# Side-chain changes in a minibinder against a Colwellia globin

The starting design is a 65-residue minibinder that lies across several helices and loops of its target, a globin from Colwellia. The structures and binding outcomes described here are all computational predictions, not measurements.

Target sequence: MTRFENFNRIGGRSSLVAINKVFYDKVYQHPWLKQYFLHISQQHIEDQQVDFMQKVLGGENNYIGKAPPIAHRHIFIPDELFDIRKQLLLDSFSETNTHPELMNKWLTLDESFRRILVKKSAAECMPRFNSDAILNFDKPK

Starting binder sequence: GLRRFTFDEFMEILSAYVDGDDEVLSLYSDDDVSADDLVYQVPKSILDNNDDDGSSYYSAFFAAQ

Computed backbone of the complex, before any changes:
């Protein structure tokens, strides 16, 4: 079975769309996570995430964004924020009855990014460009 | 040290990593580099080469977004 055939067997693009919709609805409503997305369209993020995951899982390559470390170098992500985001992702898999193989592959990829993206302090962050802000928001009450 | 990787190579490595395709992963690493270490180190090599225009970063929070 080709990678493309397997991608479609485990749910394909339509599953990625459904999962990401539920997931980003939760992210954009979460009092801490939403602050990191104040100037970013939810639909735009969902579309880019679908294209990225589709490519990784063996689907068509429509992804035009940057590698995740580049895209997040300006963002302070402690383990606690990463764990909160992971729980929202797990909740989203449950709510969409995600195919077990798709869920396992997504979680494998998600966890591999912890080591890359999590930072010890805001001092490790870098602007992406000259006028770029470093994103560091305190956990709300 | 770790060689430089293209973005396409990075995406292939990620695909092989999530599929557990050790044959493909072995094309990108020496015998003593684990798959976990490869996935960690490849994105760092790309960062050193990429020129930033800023426009695509506003759409990305985790997994390229």
């Amino acid at each position: 079975m080709t990678r493309f055939e397997n991608f479609n067997r485990i749910g394909g693009r339509s599953s990625l769309v459904a999962i990401n919709k539920v997931f980003y609805d939760k992210v954009y409503q979460h009092p801490w996570l939403k602050q990191y997305f104040l100037h970013i369209s939810q639909q735009h993020i969902e579309d880019q995430q679908v294209d990225f995951m589709q490519k990784v899982l063996g689907g068509e390559n429509n992804y035009i964004g940057k590698a995740p470390p580049i895209a997040h170098r300006h963002i302070f992500i402690p383990d606690e924020l990463f764990d909160i985001r992971k729980q929202l992702l797990l909740d989203s898999f449950s709510e969409t009855n995600t195919h077990p193989e798709l869920m396992n592959k997504w979680l494998t990829l998600d966890e591999s990014f912890r080591r890359i993206l999590v930072k010890k302090s805001a001092a490790e962050c870098m602007p992406r460009f000259n006028s770029d802000a470093i994103l560091n928001f305190d956990k709300p009450k | 040290g770790l060689r430089r990787f293209t973005f396409d190579e990075f995406m292939e490595i990620l695909s092989a990593y999530v599929d557990g395709d050790d044959e493909v992963l072995s094309l990108y690493s020496d015998d003593d580099v684990s798959a976990d270490d490869l996935v960690y180190q490849v994105p760092k090599s790309i960062l050193d080469n990429n020129d930033d225009d800023g426009s695509s970063y506003y759409s990305a929070f985790f997994a390229a977004q």

The binder's first helix presents Phe7, Phe10, Met11, Leu14, Tyr17 and Val18 to a largely nonpolar surface that includes the target's Phe52, Val56, Tyr63, Leu109 and Phe113. On the same helix, Asp19 forms salt bridges with the target's Arg3 and Lys105. In the binder's third helix, Asp37 pairs with target Arg115, Tyr40 rests on target Arg115 and Ile116, and Leu47 meets target Ile70. A C-terminal loop adds contacts through Tyr57, Phe61 and Phe62.

Each mutant is compared with the parent sequence, the best design up to that point. Changes are always in the binder, and target residues are identified as such.

1. The first mutant carries F10Q+D52S+A64Q. Predicted affinity for the target is maintained. Gln10 gives up the aromatic contact with target Phe113, while Gln64 settles against target Phe37 and Ile40. Position 52 has no lasting contact in either form. The pose shifts, and the new loop contacts may offset the loss on the helix. The starting design remains the parent sequence.

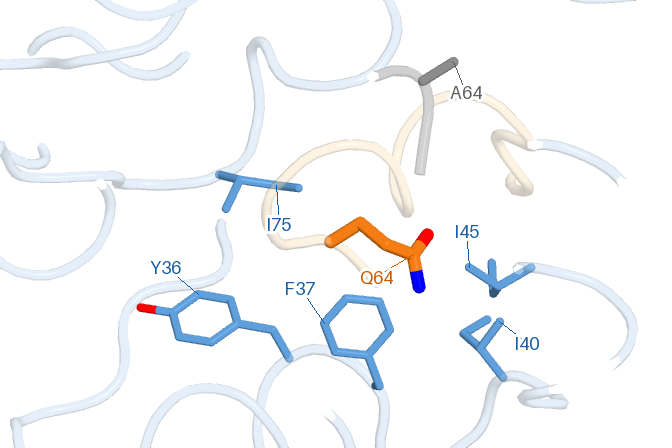
A64Q near target Phe37 and Ile40, with the old binder laid onto the new pose, the old side chain gray, the new one orange and target residues blue. The close-ups each come from a single predicted structure, whose polar contacts are dashed; the text follows the consensus of the predictions, so the two can differ.

2. Judged against the parent sequence, L14I confers essentially no change in predicted binding. The branched isomer keeps target Val56 and Leu109 and trades target Phe113 for Phe52. This greasy patch seems to accept either aliphatic shape. The change is not kept.

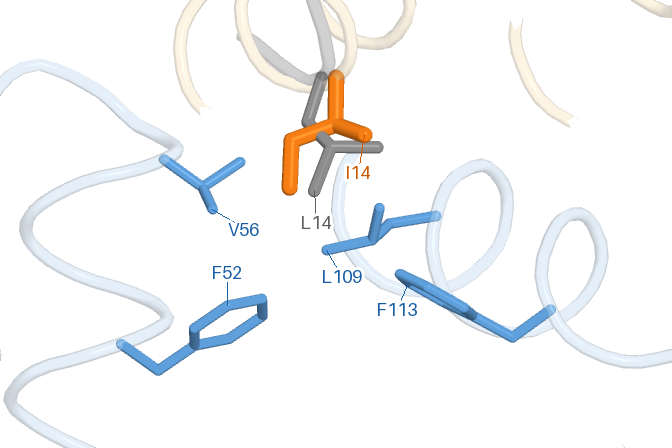
L14I among target Phe52, Val56, Leu109 and Phe113.

3. Binding is evaluated for P43G, which is predicted to help greatly. Pro43, in the third helix, only grazes target Ile116, and glycine makes similarly faint contact with target Pro69 and Ile116. The gains lie elsewhere: binder Phe10, Ile46 and Leu47 now reach target Pro69, Ile70 and Arg73, respectively. Proline has a rigid ring and no backbone NH for helical hydrogen bonding, so its removal plausibly lets the helix seat better. This mutant becomes the parent sequence.

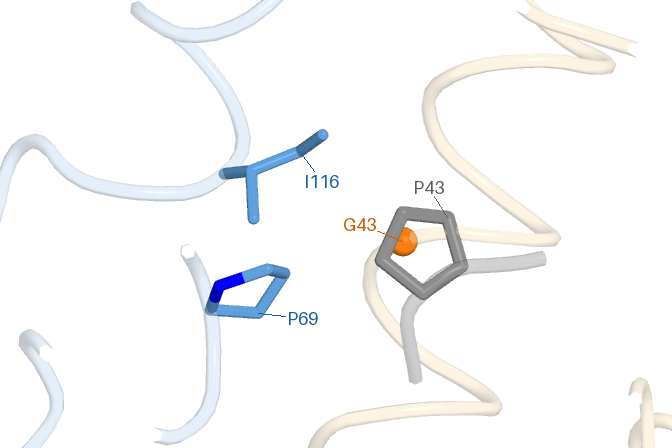
P43G beside target Pro69 and Ile116.

4. With D37E+D53E+Y58H present, the binder's hold on the target is expected to stay about the same. Glu37 preserves the salt bridge to target Arg115, and position 53 stays clear of the target. His58 hydrogen-bonds to target His44, which the tyrosine only leaned on, keeps target Gln48 and adds a backbone bond to target Lys66. These look like even exchanges, and none is retained.

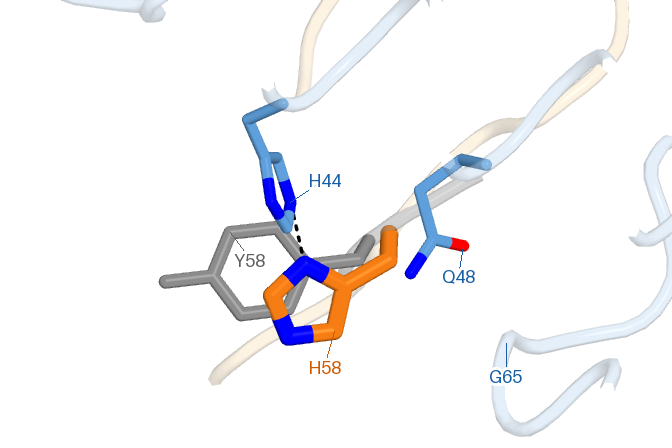
Y58H with target His44, Gln48 and Gly65.

5. The F61L mutant is predicted to bind about as strongly as the parent sequence. In the loop, Phe61 lies against target Pro68, Asp110, Phe113 and Leu117. Leucine keeps Pro68 and Phe113 and adds target Phe52, while the backbone hydrogen bonding moves from target Tyr24 to Gln49 and Arg85. The ring appears dispensable, and the parent sequence stands.

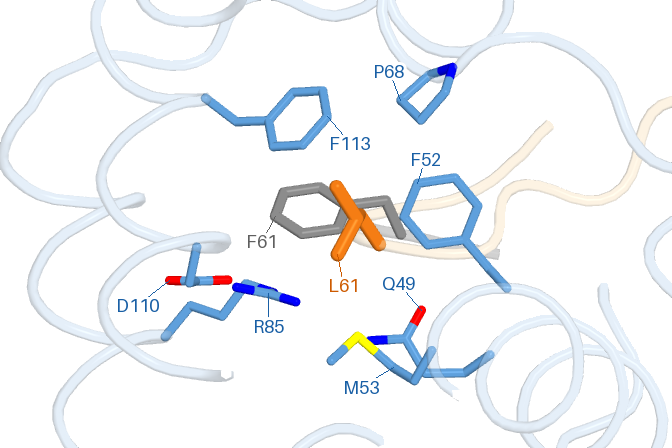
F61L near target Phe52, Pro68, Arg85 and Phe113.

6. The next mutant carries F7L+V18D+D36K. Predicted affinity for the target is worsened. Leu7 keeps target Tyr63 and Ala67, and Lys36 loses only a faint contact with target Arg115. Asp18 gains salt bridges to target Arg3 and Lys105 but abandons target Val56 and Leu109, and binder Asp19 loses its own bridge to Lys105. A charge at the edge of the nonpolar patch, competing with its neighbor, may be the cost, although the changes are not separated. The mutant is discarded.

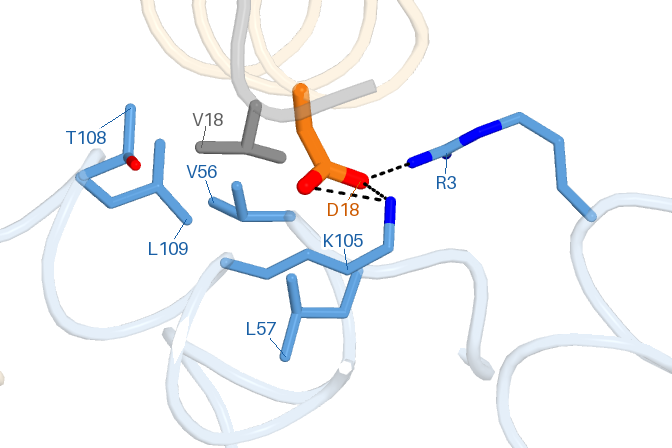
V18D among target Arg3, Val56, Lys105 and Leu109.

7. Against the parent sequence, S56G+A60P+A63S makes little difference to computed binding. Position 56 stays off the target. Residue 60 moves from target Gln48 and Tyr63 to Gln49 and Phe52, and residue 63 swaps a backbone bond to target His72 for contact with target Phe37 and Ile40. The loop seems able to settle in several comparable ways. Nothing is carried forward.

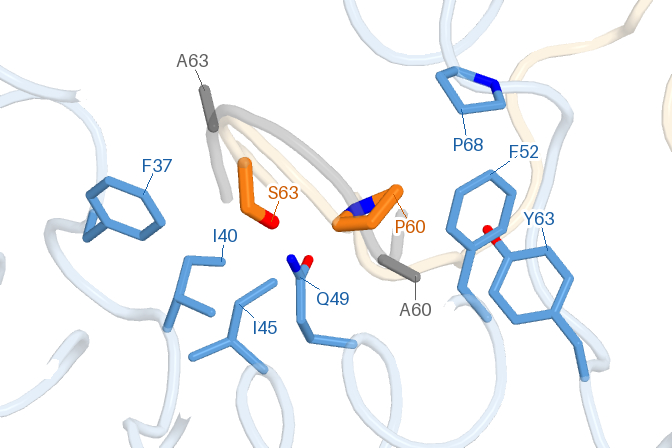
A60P and A63S near target Phe37, Ile40, Gln49 and Phe52.

8. Binding is evaluated for Y58Q+F61R+F62Y, which is predicted neither to help nor to hurt. Gln58 lets go of target His44 and Gln48. Tyr62 takes its place there, leaving the phenylalanine's site at target His72, Ile77, Leu81 and Arg85. Arg61 leaves the nonpolar pocket and only brushes target Ile40 and Arg128. The contacts do not explain why such losses cost so little. The parent sequence is retained.

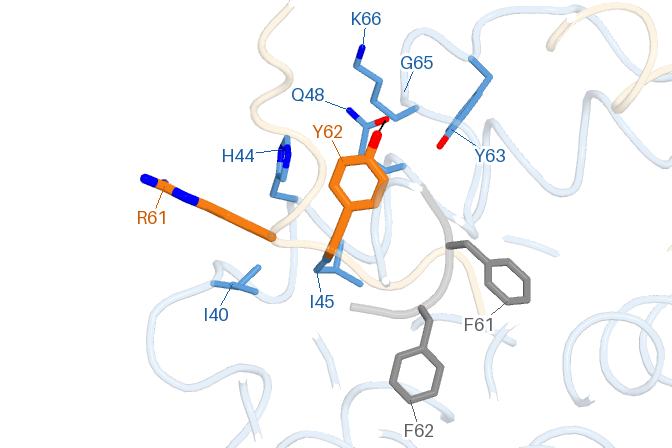
F62Y and F61R near target Ile40, His44 and Gln48, with the old binder laid onto the new pose.

9. With F62S alone, the modelled grip on the target holds. Serine loses the packing against target His72, Ile77, Leu81 and Arg85 and merely skims target Tyr24 and Gln49. The aromatic side chain therefore seems to contribute less than its contacts suggest. The change is not adopted.

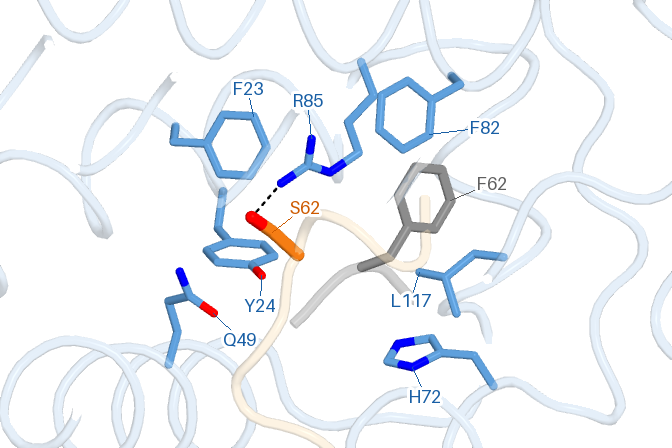
F62S near target Tyr24, Gln49, His72 and Arg85.

10. The D19Q+D51W+A60M mutant is predicted to bind less strongly than the parent sequence. Gln19 still touches target Arg3 and hydrogen-bonds to target Lys105 and the Leu57 backbone, but a neutral amide cannot form salt bridges. Trp51 finds no partner, and Met60 shifts onto target Gln49, Phe52 and Met53. The lost charge pairing is a plausible cause, as in mutant 6, but is not isolated. The mutant is dropped.

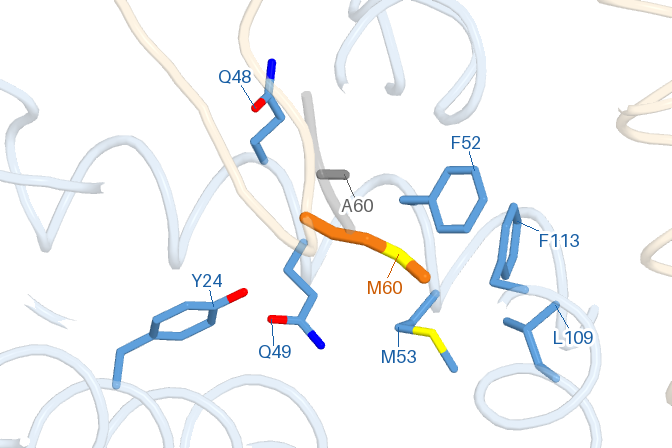
A60M among target Tyr24, Gln49, Phe52 and Met53.

11. This mutant carries S59L+F62Y+Q65I. Predicted affinity is about unchanged. Residue 59 remains marginal, and Tyr62 moves out to target Ile40. The previously free residue 65, now isoleucine, takes over target His72 and Arg85. One hydrophobic loop residue apparently stands in for another, and the parent sequence stays.

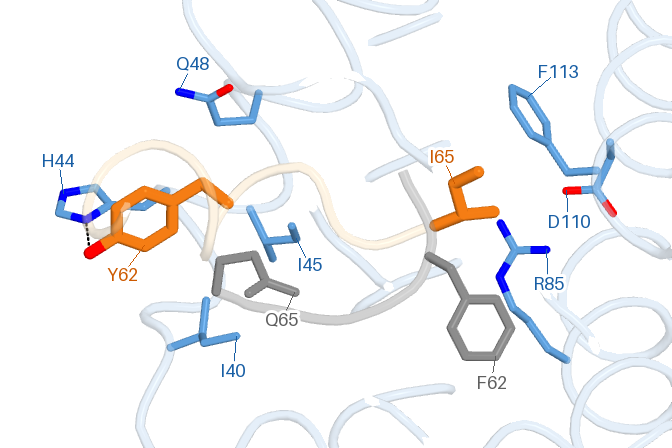
Q65I and F62Y near target Ile40, Gln48 and Arg85, with the old binder laid onto the new pose.

12. Relative to the parent sequence, G43A leaves predicted binding much as it is. The added methyl group turns a faint contact with target Ile116 into proper packing. Since alanine serves as well as glycine, the gain in mutant 3 probably comes from removing proline rather than from glycine's flexibility. Gly43 is kept.

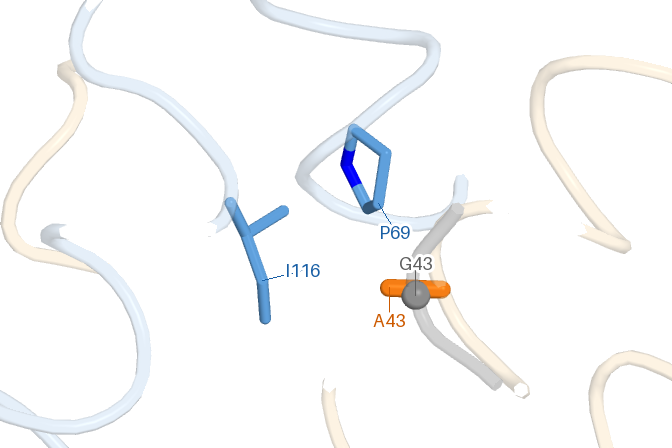
G43A beside target Pro69 and Ile116.

13. Binding is evaluated for L47E+F61L+A63G, and the predicted effect is negligible. Glu47 keeps the leucine's contacts with target Pro69 and Arg73, adding target Met126, a backbone bond to Arg73 and a salt bridge to target Lys119. Binder Lys44 also engages target Ile116. However, Leu61 loses target Pro68 and Leu117, and Gly63 loses the backbone bond to target His72. Gains and losses may cancel, and the parent sequence is unchanged.

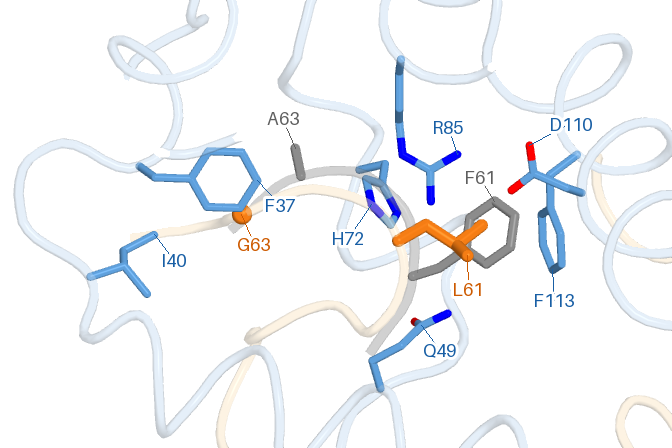
F61L and A63G near target Phe37, Ile40, His72 and Phe113.

14. With D19P+V39R+S56N present, the binder's hold is predicted to loosen greatly. No reliable complex is modelled, so the new contacts are unknown. Pro19 removes the charge that pairs with target Arg3 and Lys105 and may distort the first helix. Arg39 puts a long cation near target Arg115, where valine only grazes target Ser112 and Ile116. Either could be responsible, while Ser56 has no stable contact to lose. The mutant is set aside.

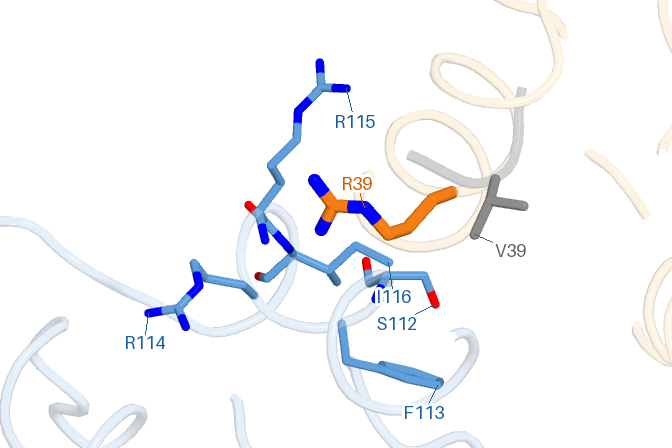
V39R near target Ser112, Arg115 and Ile116, with the mutant laid onto the earlier design's pose.

15. The Y40M+A64I+Q65R mutant appears, by prediction, to bind about as well as the parent sequence. Met40 keeps target Arg115 but loses target Ile116, which binder Phe10 and Lys44 pick up, perhaps in compensation. Ile64 and Arg65 make only glancing contact near target Tyr36, and binder Leu47 slips off target Pro69 and Arg73. These changes are not kept.

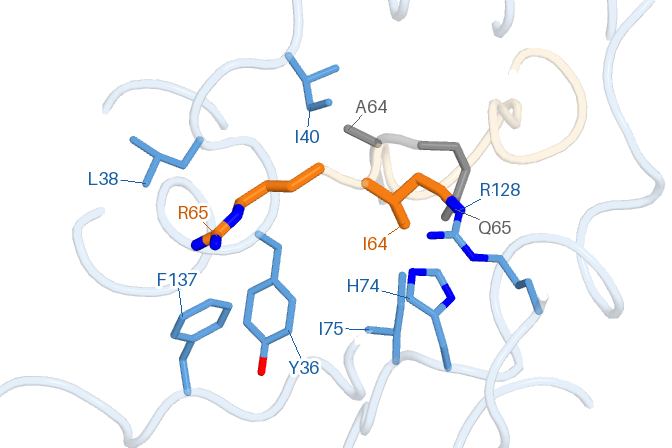
Q65R and A64I near target Tyr36 and Ile75, with the old binder laid onto the new pose.

16. This mutant carries Y17F+L47E+S55K. Predicted affinity for the target is improved. Phe17 sheds a hydroxyl and keeps target Thr108 and Ser112. Glu47 again bridges to target Lys119 and packs against target Pro69, Arg73 and Met126, and the formerly free residue 55 now lies along target Gly65 and Lys66. Glutamate suits this basic patch, but it makes the same contacts in mutant 13 without a net gain, so no single change can be credited. The mutant becomes the parent sequence.

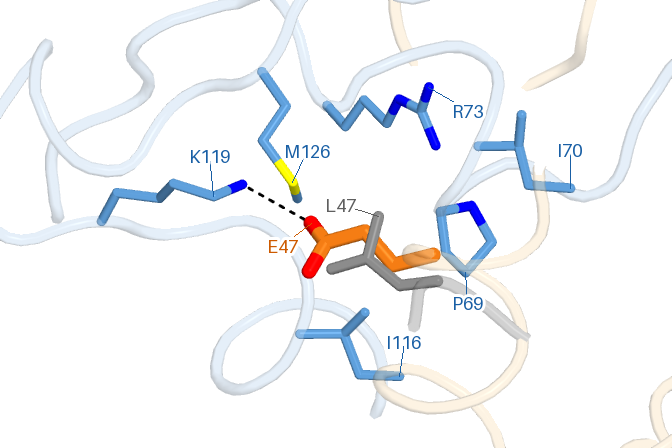
L47E among target Pro69, Arg73, Lys119 and Met126.

17. Judged against the new parent sequence, V18A confers no clear change in predicted binding. Alanine keeps target Leu109 but no longer reaches target Val56 or Lys105. Losing bulk here costs little, which suggests that any harm from Asp18 in mutant 6 arises from its charge. Val18 is retained.

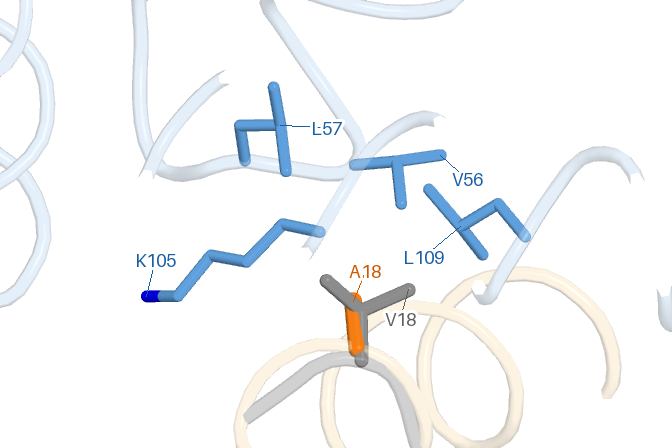
V18A near target Val56, Lys105 and Leu109.

18. Binding is evaluated for S15A, which is predicted neither to strengthen nor to weaken it. The hydrogen bond from Ser15 to the backbone of target Val56 disappears, while binder Leu14 regains contact with that residue. The bond seems dispensable, perhaps because the packing makes up for it. The parent sequence stands.

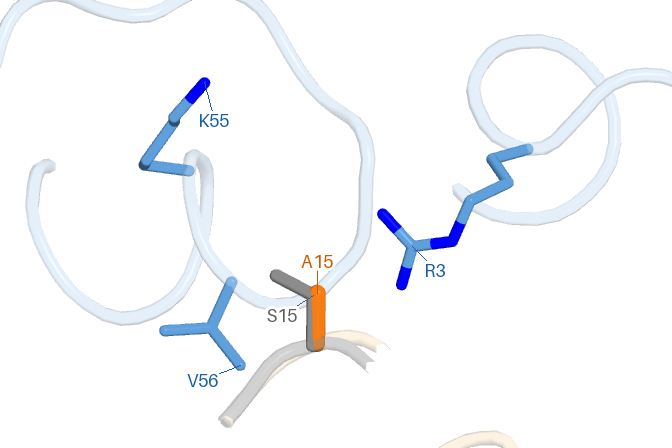
S15A near target Arg3, Lys55 and Val56.

19. With F17D+E47L+S59F present, the predicted hold on the target is far weaker. No dependable pose emerges, so only the former contacts can be read. Asp17 puts a charge where a ring covers target Thr108 and Ser112. Leu47 cannot bridge to target Lys119, although earlier parent sequences dock with it. Phe59 adds bulk where serine hydrogen-bonds to target Tyr63 and the Lys66 backbone, although leucine is tolerated there in mutant 11. Asp17 is a reasonable suspect, but is not tested alone. The mutant is discarded.

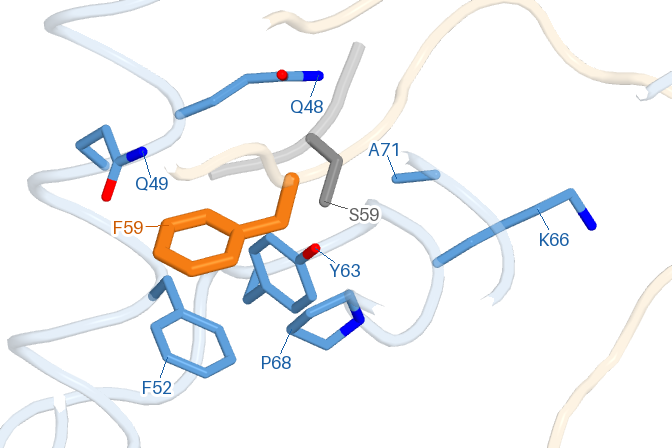
S59F near target Gln48, Phe52, Tyr63 and Lys66.

The best design overall is mutant 16, which differs from the start by Y17F+P43G+L47E+S55K. It is predicted to bind far better than the starting design, with a confidently modelled interface.

Final binder sequence: GLRRFTFDEFMEILSAFVDGDDEVLSLYSDDDVSADDLVYQVGKSIEDNNDDDGKSYYSAFFAAQ

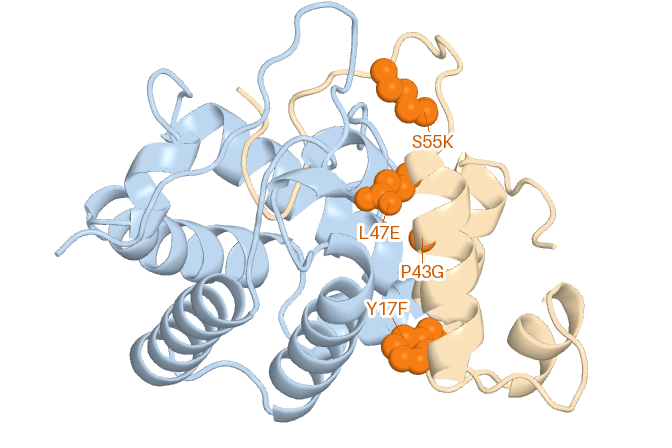
The whole final complex, with the target pale blue, the binder pale orange and the side chains that differ from the start as orange spheres.

For this target, the predictions favor a first helix with a nonpolar face. Binder positions 7, 10, 11 and 14 cover the target surface around Phe52, Tyr63, Leu109 and Phe113, with an aromatic residue at 17 and a small or medium nonpolar one at 18. They also favor an acid at 19, facing target Arg3 and Lys105. Every mutant that loses either of those salt bridges from position 19 fares worse, although always alongside other changes.

In the third helix, the clearest predicted preference is for glycine or alanine over proline at 43. Aspartate or glutamate at 37 pairs with target Arg115, and glutamate at 47 suits target Lys119, though its separate benefit is unproven. The C-terminal loop touches much of the target but tolerates many changes, including loss of the ring at 61 or 62, so its contacts deserve less weight.

Besides proline at 43, the predictions caution against acids at 17 or 18, a neutral residue or proline at 19, arginine at 39 and phenylalanine at 59. Each of these further warnings comes from a mutant with several changes and remains tentative.